A nanobody against a polymer-forming cytoskeletal protein

The target is a polymer-forming cytoskeletal protein from Methanomicrobia, or possibly one domain of it. The site on it consists mostly of loops.

Target sequence: MTDIYIDGDVALNHGSAGLGSSEEPGSIQINGDLELWNGARNIYGDVYVAGNFSLKDARIHGNVYVDGNLTLGWTPWIADDAHIYYTGNISKPDNYNAGILAKCIHQETVPEVEMPDQEIPSTKSADWYAARGYDPSGDLTSNMKVFADSYSSTSWRETATNVTIIASTGDITITGMGGTGVTGVFFAPNGKVTFSGQFLEGVVIARDGFFVTSGGTAVTFRNIEEYISDPDDYPF

Starting binder, a 116-residue nanobody: QLQLVESGGGLVQAGGSMRLSCAASGSLADYDVGWHRQAPGKQRELVAAISRGMTFYDDSVKGRFTISRDNTKNTVYLQMNSLKVEDTAVYYCARPRSYDTDLVYWGQGTQVTVSS

Predicted structure:
Amino acid sequence: MTDIYIDGDVALNHGSAGLGSSEEPGSIQINGDLELWNGARNIYGDVYVAGNFSLKDARIHGNVYVDGNLTLGWTPWIADDAHIYYTGNISKPDNYNAGILAKCIHQETVPEVEMPDQEIPSTKSADWYAARGYDPSGDLTSNMKVFADSYSSTSWRETATNVTIIASTGDITITGMGGTGVTGVFFAPNGKVTFSGQFLEGVVIARDGFFVTSGGTAVTFRNIEEYISDPDDYPF
Amino acid sequence: QLQLVESGGGLVQAGGSMRLSCAASGSLADYDVGWHRQAPGKQRELVAAISRGMTFYDDSVKGRFTISRDNTKNTVYLQMNSLKVEDTAVYYCARPRSYDTDLVYWGQGTQVTVSS
């Protein structure tokens, strides 16, 4: 079961990145607004939104619980056994499809977003990272471990697997990948993570959100133990 | 200001096929475009729509109708196969005035009549 926790707004425009796992769907907890507007994508699992939900180009496979307003475009797909529950107002085009509307149900309350008890973790000390072979910089490559204020890779790179990238004060930006991708751990406790490429797989923890800016991108979230087997080596 | 002109309607026997066209005087490339229909005594309702990356079909037409777009001609098509008498309606194409969709441009409509 693959559970996803995002503390902040999520906007998936201009790309086709989905959320959740088709093989082992879990819950998707978004403590902010969710926008799924331009770009086809699949959303697997039950979704919990603390703010407003905007839905146009997405396939919704599970239930959605919105503690806010619902905005619809013409082109959503909602599975036959899935419903969108919302507490606020609904906005939709005139002469909207009754079948879609029948799946959208107003309620006075919805289940609350359940974020993990722990806050976004702090980084370890600089000495901790140095002792474990983390470098202060480097071109994106497999098995890299980086601890820096921020990290940016904007030139094309080969697929880089099993990376660990820690941005202590700023952002992680990995763009320009084109038909290649990354797997690993991406931790920006005081910034955002921005990705453009064919795929990103792993752990994303970011205070200011996770943004995919390319079309056709596959996103797969994993648990940290799939990348780091010893909890004493967790970089947060 | 934007004009939408539907064509291709007419009389067809049940089980037959027909293709509707919606030609626009301006760009459709970055907009949702919908085909709606209004049968006698009923409200106009969305039947099929196309966006930049998704299509929508009402359950009553899924598998029988196909919407497509030719951006070089500013034209959207509705291919209708396996037509049924209950598909008889005036068919309208529509495009939102903006991506926020409360107001739309409508065409004048084309009649589709399916005889048994």
């Amino acid at each position: 079961m693959t559970d996803i926790y995002i503390d902040g707004d999520v906007a998936l425009n201009h790309g086709s990145a989905g959320l959740g796992s088709s093989e082992e769907p879990g819950s998707i907890q978004i403590n902010g607004d969710l926008e799924l507007w331009n770009g086809a994508r699949n959303i697997y699992g039950d979704v919990y939104v603390a703010g407003n939900f905007s839905l146009k180009d997405a396939r919704i496979h599970g239930n959605v619980y919105v503690d806010g307003n619902l905005t619809l475009g013409w082109t959503p797909w909602i599975a036959d056994d899935a419903h969108i529950y919302y507490t606020g107002n609904i906005s939709k085009p005139d002469n909207y499809n009754a079948g879609i509307l029948a799946k959208c149900i107003h309620q006075e309350t919805v289940p609350e977003v359940e974020m993990p008890d722990q806050e976004i973790p702090s980084t370890k000390s600089a000495d901790w990272y140095a002792a474990r072979g983390y470098d202060p910089s480097g071109d994106l490559t497999s098995n890299m471990k980086v601890f820096a204020d921020s990290y940016s890779s904007t030139s094309w790179r080969e697929t880089a697997t099993n990376v660990t990238i820690i941005a202590s004060t700023g952002d992680i930006t990995i763009t320009g990948m084109g038909g290649t991708g990354v797997t690993g751990v991406f931790f920006a406790p005081n910034g955002k993570v921005t990705f453009s490429g064919q795929f990103l797989e792993g752990v994303v923890i970011a205070r200011d959100g996770f943004f995919v800016t390319s079309g056709g991108t596959a996103v797969t979230f994993r648990n940290i133990e799939e990348y780091i087997s010893d909890p004493d080596d967790y970089p947060f | 200001q934007l004009q939408l002109v539907e064509s291709g309607g007419g009389l067809v026997q049940a089980g037959g096929s027909m293709r509707l066209s919606c030609a626009a005087s301006g760009s459709l490339a970055d907009y949702d475009v919908g085909w709606h229909r209004q049968a006698p005594g009923k409200q106009r309702e969305l039947v099929a729509a196309i966006s930049r990356g998704m299509t929508f079909y009402d359950d009553s037409v899924k598998g029988r109708f196909t919407i497509s777009r030719d951006n070089t001609k500013n034209t959207v098509y509705l291919q209708m196969n396996s037509l049924k008498v209950e598909d008889t309606a005036v068919y309208y194409c529509a495009r939102p005035r903006s991506y926020d969709t409360d107001l739309v441009y409508w065409g004048q409509g084309t009649q589709v009549t399916v005889s048994s």

Numbering is sequential along each chain. The site includes target Gly39 and Ala40, Lys56 to Arg59, Trp74 to Trp77, Ser91 to Asn97, and Ile100. Nothing here is measured: structures and binding outcomes are all computer predictions. Each variant is built on and compared with the baseline, the best design so far.

1. Problem: Binder Gly53, in CDR2, grazes target Ala40. What is the expected effect of glutamate in its place? Solution: It is expected to enhance binding, and the variant becomes the baseline. Glu53 rests against target Gly39 and hydrogen-bonds to the Ala40 backbone, probably spanning a gap that glycine cannot. Elsewhere, binder His36 and Trp106 engage target Asn95, while binder Asp32 loses contact with target Trp74.

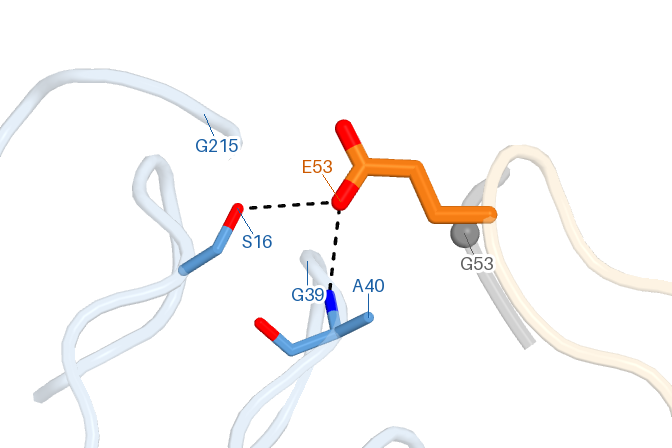
Glutamate (orange) in place of binder Gly53 (gray), with target residues including Gly39 and Ala40 in blue. Only one of the repeated predictions is pictured each time, with dashes for its possible hydrogen bonds; the text counts only contacts that most of the models share.

2. Problem: In CDR3, Thr101 has no steady target contact, Asp102 brushes target Lys92 to Asp94, and Val104 lies against target Trp74. Do serine, arginine and glutamine in their respective places make a weaker binder? Solution: No, a stronger one is predicted, and all three swaps are kept. Gln104 retains the Trp74 contact and hydrogen-bonds to the target Asp94 backbone, while Ser101 and Arg102 touch little or nothing. Binder Asp32 regains target Trp74, though binder His36 loses its bond to target Asn95. The glutamine's amide may explain the gain, but no swap is isolated.

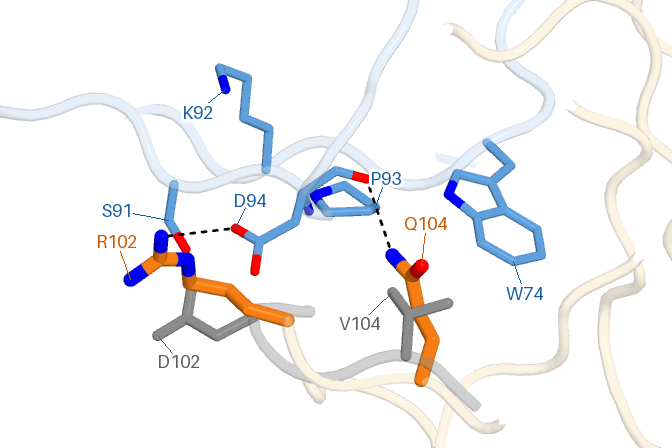
Arginine and glutamine in place of Asp102 and Val104, with target Trp74 and Ser91 to Asp94.

3. Problem: Binder Glu53 and Gln104 bond to the target backbone at Ala40 and Asp94. Does restoring glycine and valine, respectively, weaken or strengthen the association? Solution: It greatly weakens the modelled association, so the baseline stands. No reliable bound structure emerges, suggesting that at least one of these longer polar side chains matters.

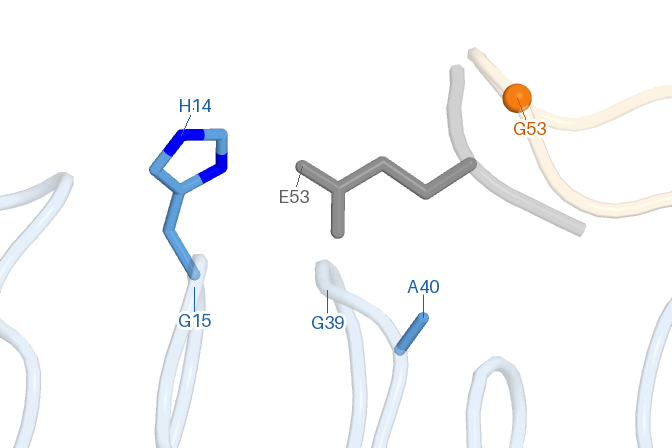
Glycine in place of Glu53, overlaid on the baseline pose near target Gly39 and Ala40.

4. Problem: Asp32, in CDR1, forms a salt bridge with target Lys56 and touches Trp74. Met54, in CDR2, lies across target Ala40 and Asp57 to Arg59. Is binding gained or reduced with glutamine in place of Asp32 and histidine in place of Met54? Solution: Predicted binding is sharply reduced, and neither swap is kept. The binder's placement is uncertain. Losing the charge or the flexible methionine could be responsible.

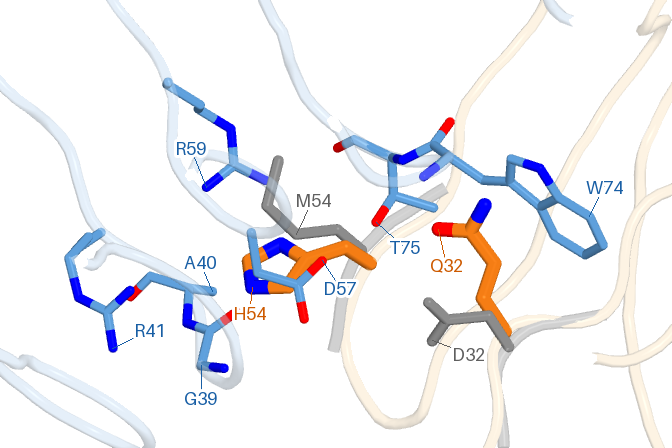
Glutamine and histidine in place of Asp32 and Met54, overlaid on the baseline pose near target Ala40, Asp57, Arg59 and Trp74.

5. Problem: In CDR3, Tyr99 skims target Trp37 and Ser101 has no steady partner. How does a variant with proline in place of Tyr99 and threonine in place of Ser101 compare with the baseline? Solution: It probably outperforms the baseline, and replaces it. Pro99 makes no lasting target contact and Thr101 only grazes target Pro93. However, binder Arg102 gains a backbone-to-backbone hydrogen bond with target Asp94, and binder His36 recovers its bond to target Asn95. Proline may stiffen the loop helpfully, though the swaps cannot be separated.

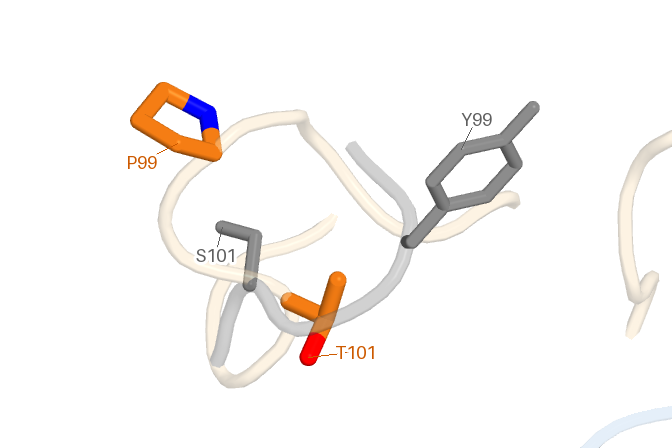
Proline and threonine in place of Tyr99 and Ser101, with the old binder overlaid on the new pose and no target residue near enough to draw.

6. Problem: Binder Asp32 pairs with target Lys56, while Ile50 and Thr55 in CDR2 brush target Thr75. What is expected from leucine in place of both Asp32 and Ile50, plus glutamine in place of Thr55? Solution: Binding is expected to diminish greatly, so the baseline stays. No convincing complex forms in the model. The missing salt bridge is a plausible cause, although the other swaps may contribute.

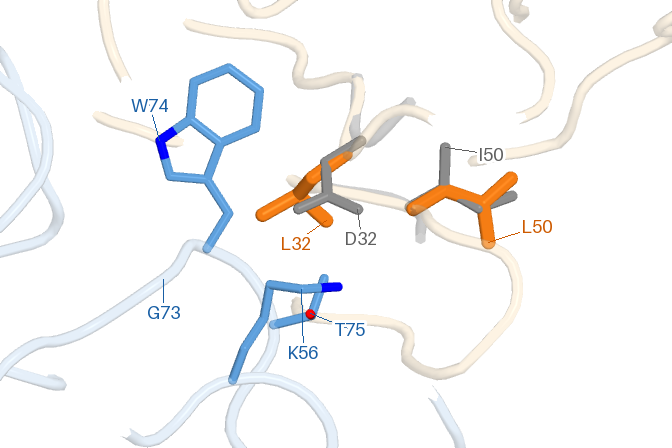
Leucines in place of Asp32 and Ile50, overlaid on the baseline pose near target Lys56, Trp74 and Thr75.

7. Problem: Binder Glu53 touches target Gly39, Phe56 in CDR2 covers target Thr75, Asn97 and Ile100, and Gln104 meets target Trp74 and Asp94. Do histidine, tryptophan and glycine in their respective places make a weaker binder? Solution: Yes, a far weaker one is predicted, and it is dropped. With three contacting residues changed and no dependable structure, the cause is unresolved.

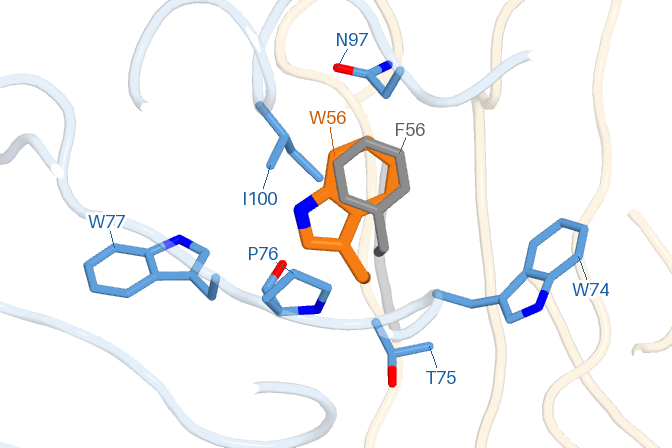
Tryptophan in place of Phe56, with target Thr75, Trp77, Asn97 and Ile100.

8. Problem: Binder Phe56 sits against target Thr75, Asn97 and Ile100. Does arginine in its place weaken or strengthen the association? Solution: It severely weakens the computed association, so phenylalanine stays. The binder finds no clear position. A charged, flexible side chain probably suits this partly nonpolar patch less well than a phenyl ring.

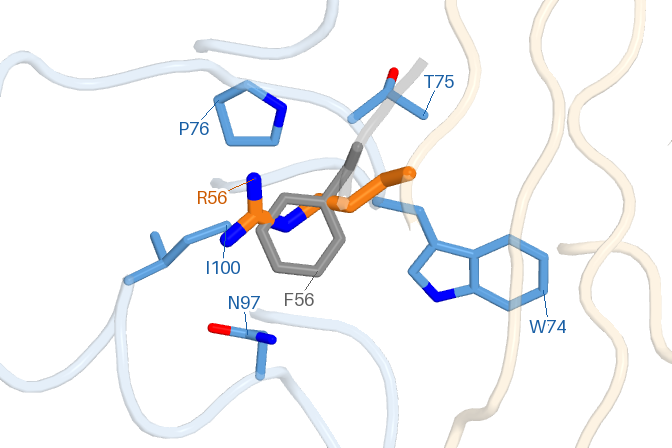
Arginine in place of Phe56, with target Thr75, Asn97 and Ile100.

9. Problem: Binder Asp32 contacts target Lys56 and Trp74. Is binding gained or reduced with isoleucine in its place? Solution: Predicted binding is much reduced, and aspartate remains. No trustworthy complex is available, but this lone swap suggests that a branched hydrocarbon cannot replace the charge pairing with Lys56.

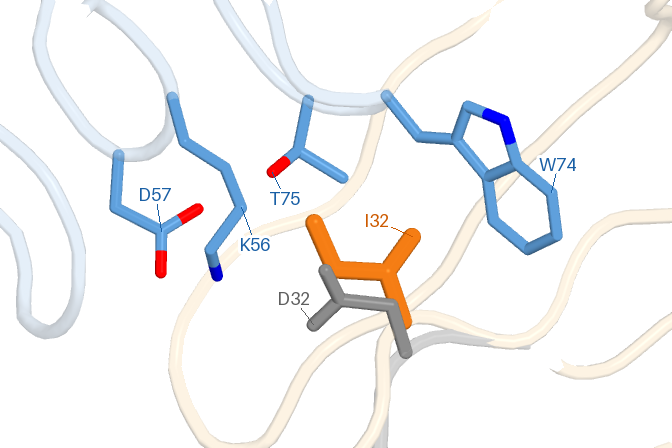
Isoleucine in place of Asp32, overlaid on the baseline pose near target Lys56 and Trp74.

10. Problem: Binder Asp32 pairs with target Lys56, Ala49 in CDR2 touches target Trp74, and Arg102 bonds through its backbone to target Asp94. How does a variant with isoleucine, valine and asparagine in their respective places compare with the baseline? Solution: It probably underperforms by a wide margin and is set aside. Its placement is unreliable. Isoleucine at 32 is damaging by itself, so the other swaps cannot be judged.

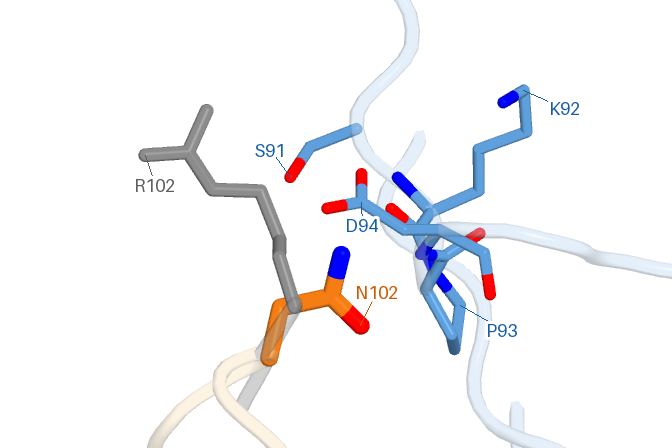
Asparagine in place of Arg102, overlaid on the baseline pose near target Ser91 to Asp94.

11. Problem: Binder Asp32 pairs with target Lys56, while binder Asp58 (CDR2) and Arg102 hydrogen-bond to target Asn97 and Asp94. What is expected from arginine in place of Asp32, glutamate in place of Asp58 and glutamine in place of Arg102? Solution: Binding is expected to fall steeply, and the baseline holds. The new contacts are uncertain. Arg32 might repel target Lys56, though the other swaps could add to the loss.

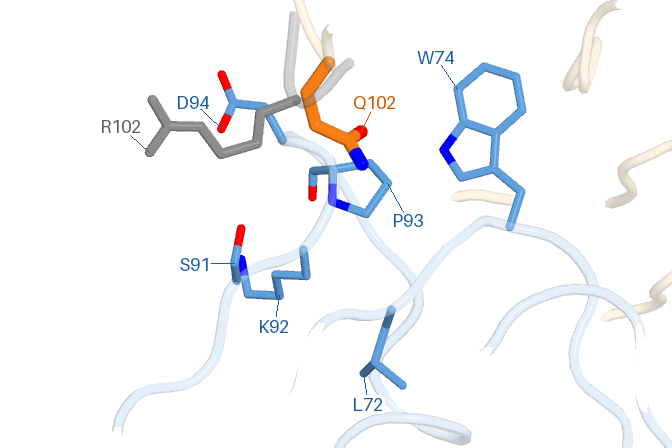
Glutamine in place of Arg102, overlaid on the baseline pose near target Trp74 and Ser91 to Asp94.

12. Problem: Binder Ala49 lies against target Trp74. Does phenylalanine in its place make a weaker binder? Solution: Yes, much weaker in the prediction, so alanine stays. The model settles on no credible arrangement, probably because there is too little room for another ring beside Trp74.

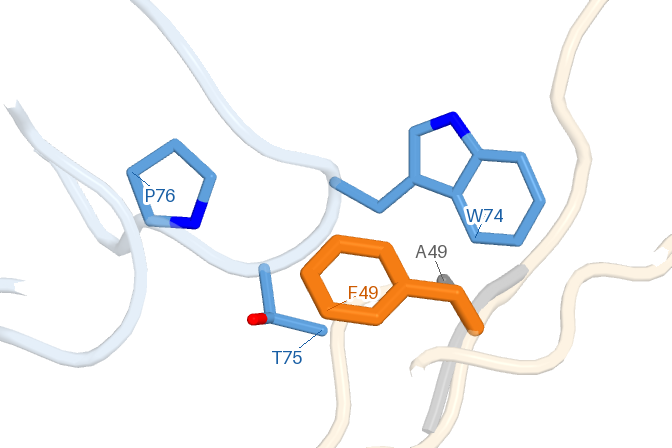
Phenylalanine in place of Ala49, overlaid on the baseline pose near target Trp74 to Pro76.

13. Problem: Binder Phe56 covers target Thr75, Asn97 and Ile100, while binder Arg102 and Gln104 bond to the target Asp94 backbone. Do leucine, serine and glutamate in their respective places weaken or strengthen the association? Solution: They greatly weaken the predicted association and are discarded. Leu56 keeps the ring's partners, but Ser102 disengages. Glu104 still touches target Trp74, yet loses its hydrogen bond and brings negative charge near Asp94. Binder His36 and Leu46 also lose bonds to target Asn95 and Tyr96. Repulsion may loosen the hold on this loop, but no swap can be singled out.

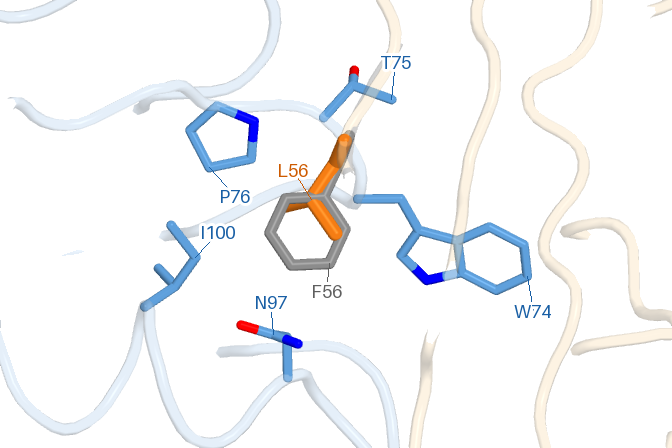
Leucine in place of Phe56, with target Thr75, Asn97 and Ile100.

14. Problem: Binder Ala49 meets target Trp74, and binder Met54 spans target Ala40 and Asp57 to Arg59. Is binding gained or reduced with valine in place of Ala49 and tyrosine in place of Met54? Solution: Modelled binding is heavily reduced, leaving the baseline unchanged. The complex is poorly defined. Both swaps add bulk, and either could crowd the interface.

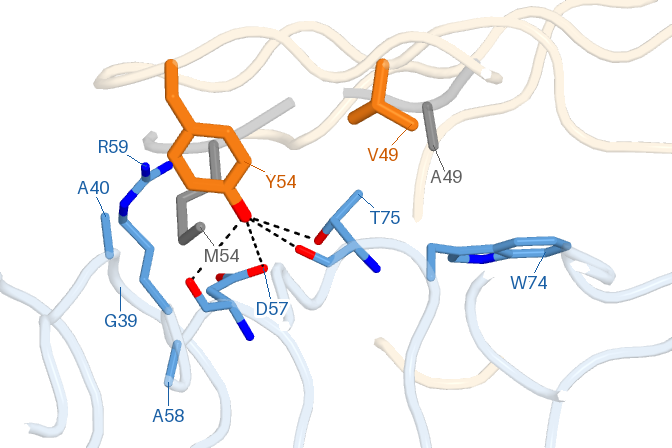
Valine and tyrosine in place of Ala49 and Met54, with target Ala40, Asp57, Arg59 and Trp74.

15. Problem: Ser51, in CDR2, hydrogen-bonds to target Asp57 and touches Thr75. How does isoleucine in its place compare with the baseline? Solution: It probably falls far short, and serine is retained. The binder cannot be placed with confidence. Isoleucine lacks the bonding hydroxyl and may force nonpolar bulk against the charged Asp57.

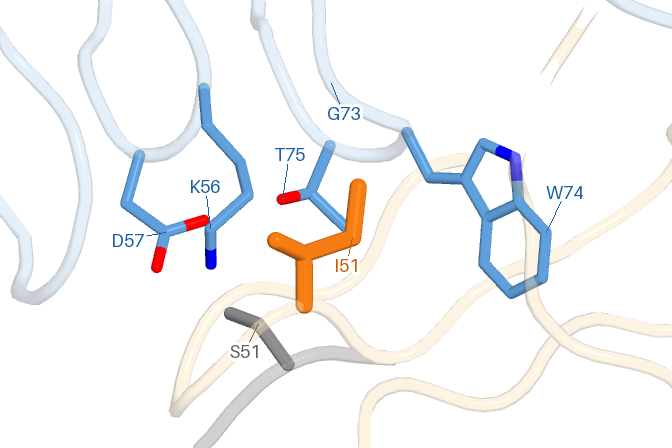
Isoleucine in place of Ser51, overlaid on the baseline pose near target Asp57 and Thr75.

16. Problem: Leu103, in CDR3, grazes target Asp94. What is the expected effect of arginine in its place? Solution: Essentially no effect is expected, and the baseline stays. Arg103 also only skims Asp94, so the opposite charges probably do not meet closely enough to help.

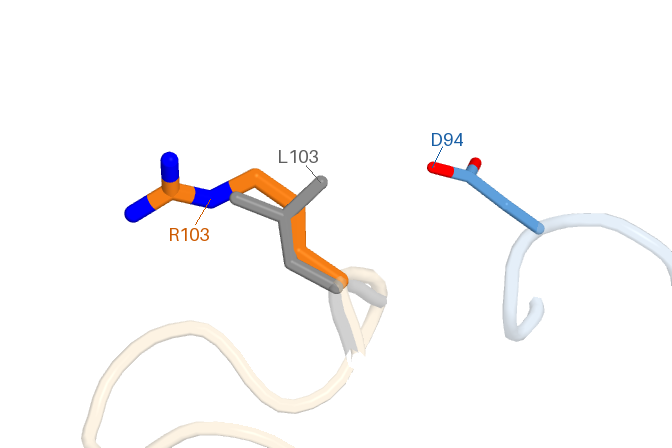
Arginine in place of Leu103, with target Asp94.

The best design is variant 5, predicted to be far better than the start. It carries glutamate in place of Gly53, proline in place of Tyr99, arginine in place of Asp102 and glutamine in place of Val104.

Final sequence: QLQLVESGGGLVQAGGSMRLSCAASGSLADYDVGWHRQAPGKQRELVAAISREMTFYDDSVKGRFTISRDNTKNTVYLQMNSLKVEDTAVYYCARPRSPDTRLQYWGQGTQVTVSS

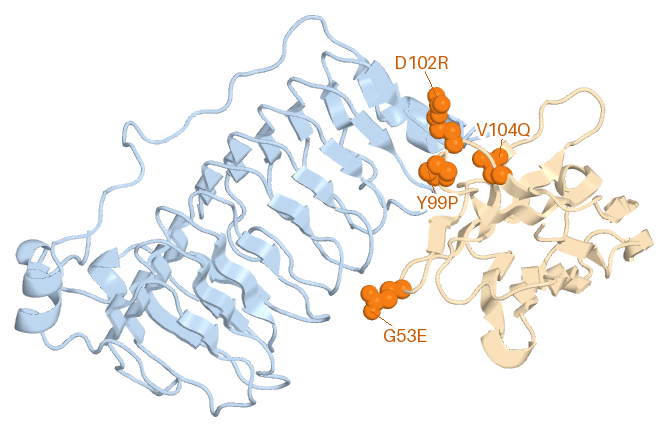
The final complex, with the target pale blue, the binder pale orange and side chains that differ from the start as orange spheres.

The predictions favor a binder that surrounds target Trp74, using small Ala49 together with His36, Leu46, Pro96 and Gln104. They also favor an acidic residue at 32 for target Lys56, a small hydroxyl at 51 for target Asp57, glutamate at 53 beside target Gly39, and phenylalanine at 56 over target Thr75 and Ile100. Hydrogen bonds from binder His36, Leu46, Asp58, Arg102 and Gln104 hold the target loop from Asp94 to Asn97, mostly by its backbone. Flexible Met54, rigid Pro99 and neutral Gln104 look useful, but are supported only by combined swaps. The predictions argue against removing the charge at 32, adding bulk at 49 or 51, placing arginine at 56 and, less certainly, bringing an acid close to target Asp94.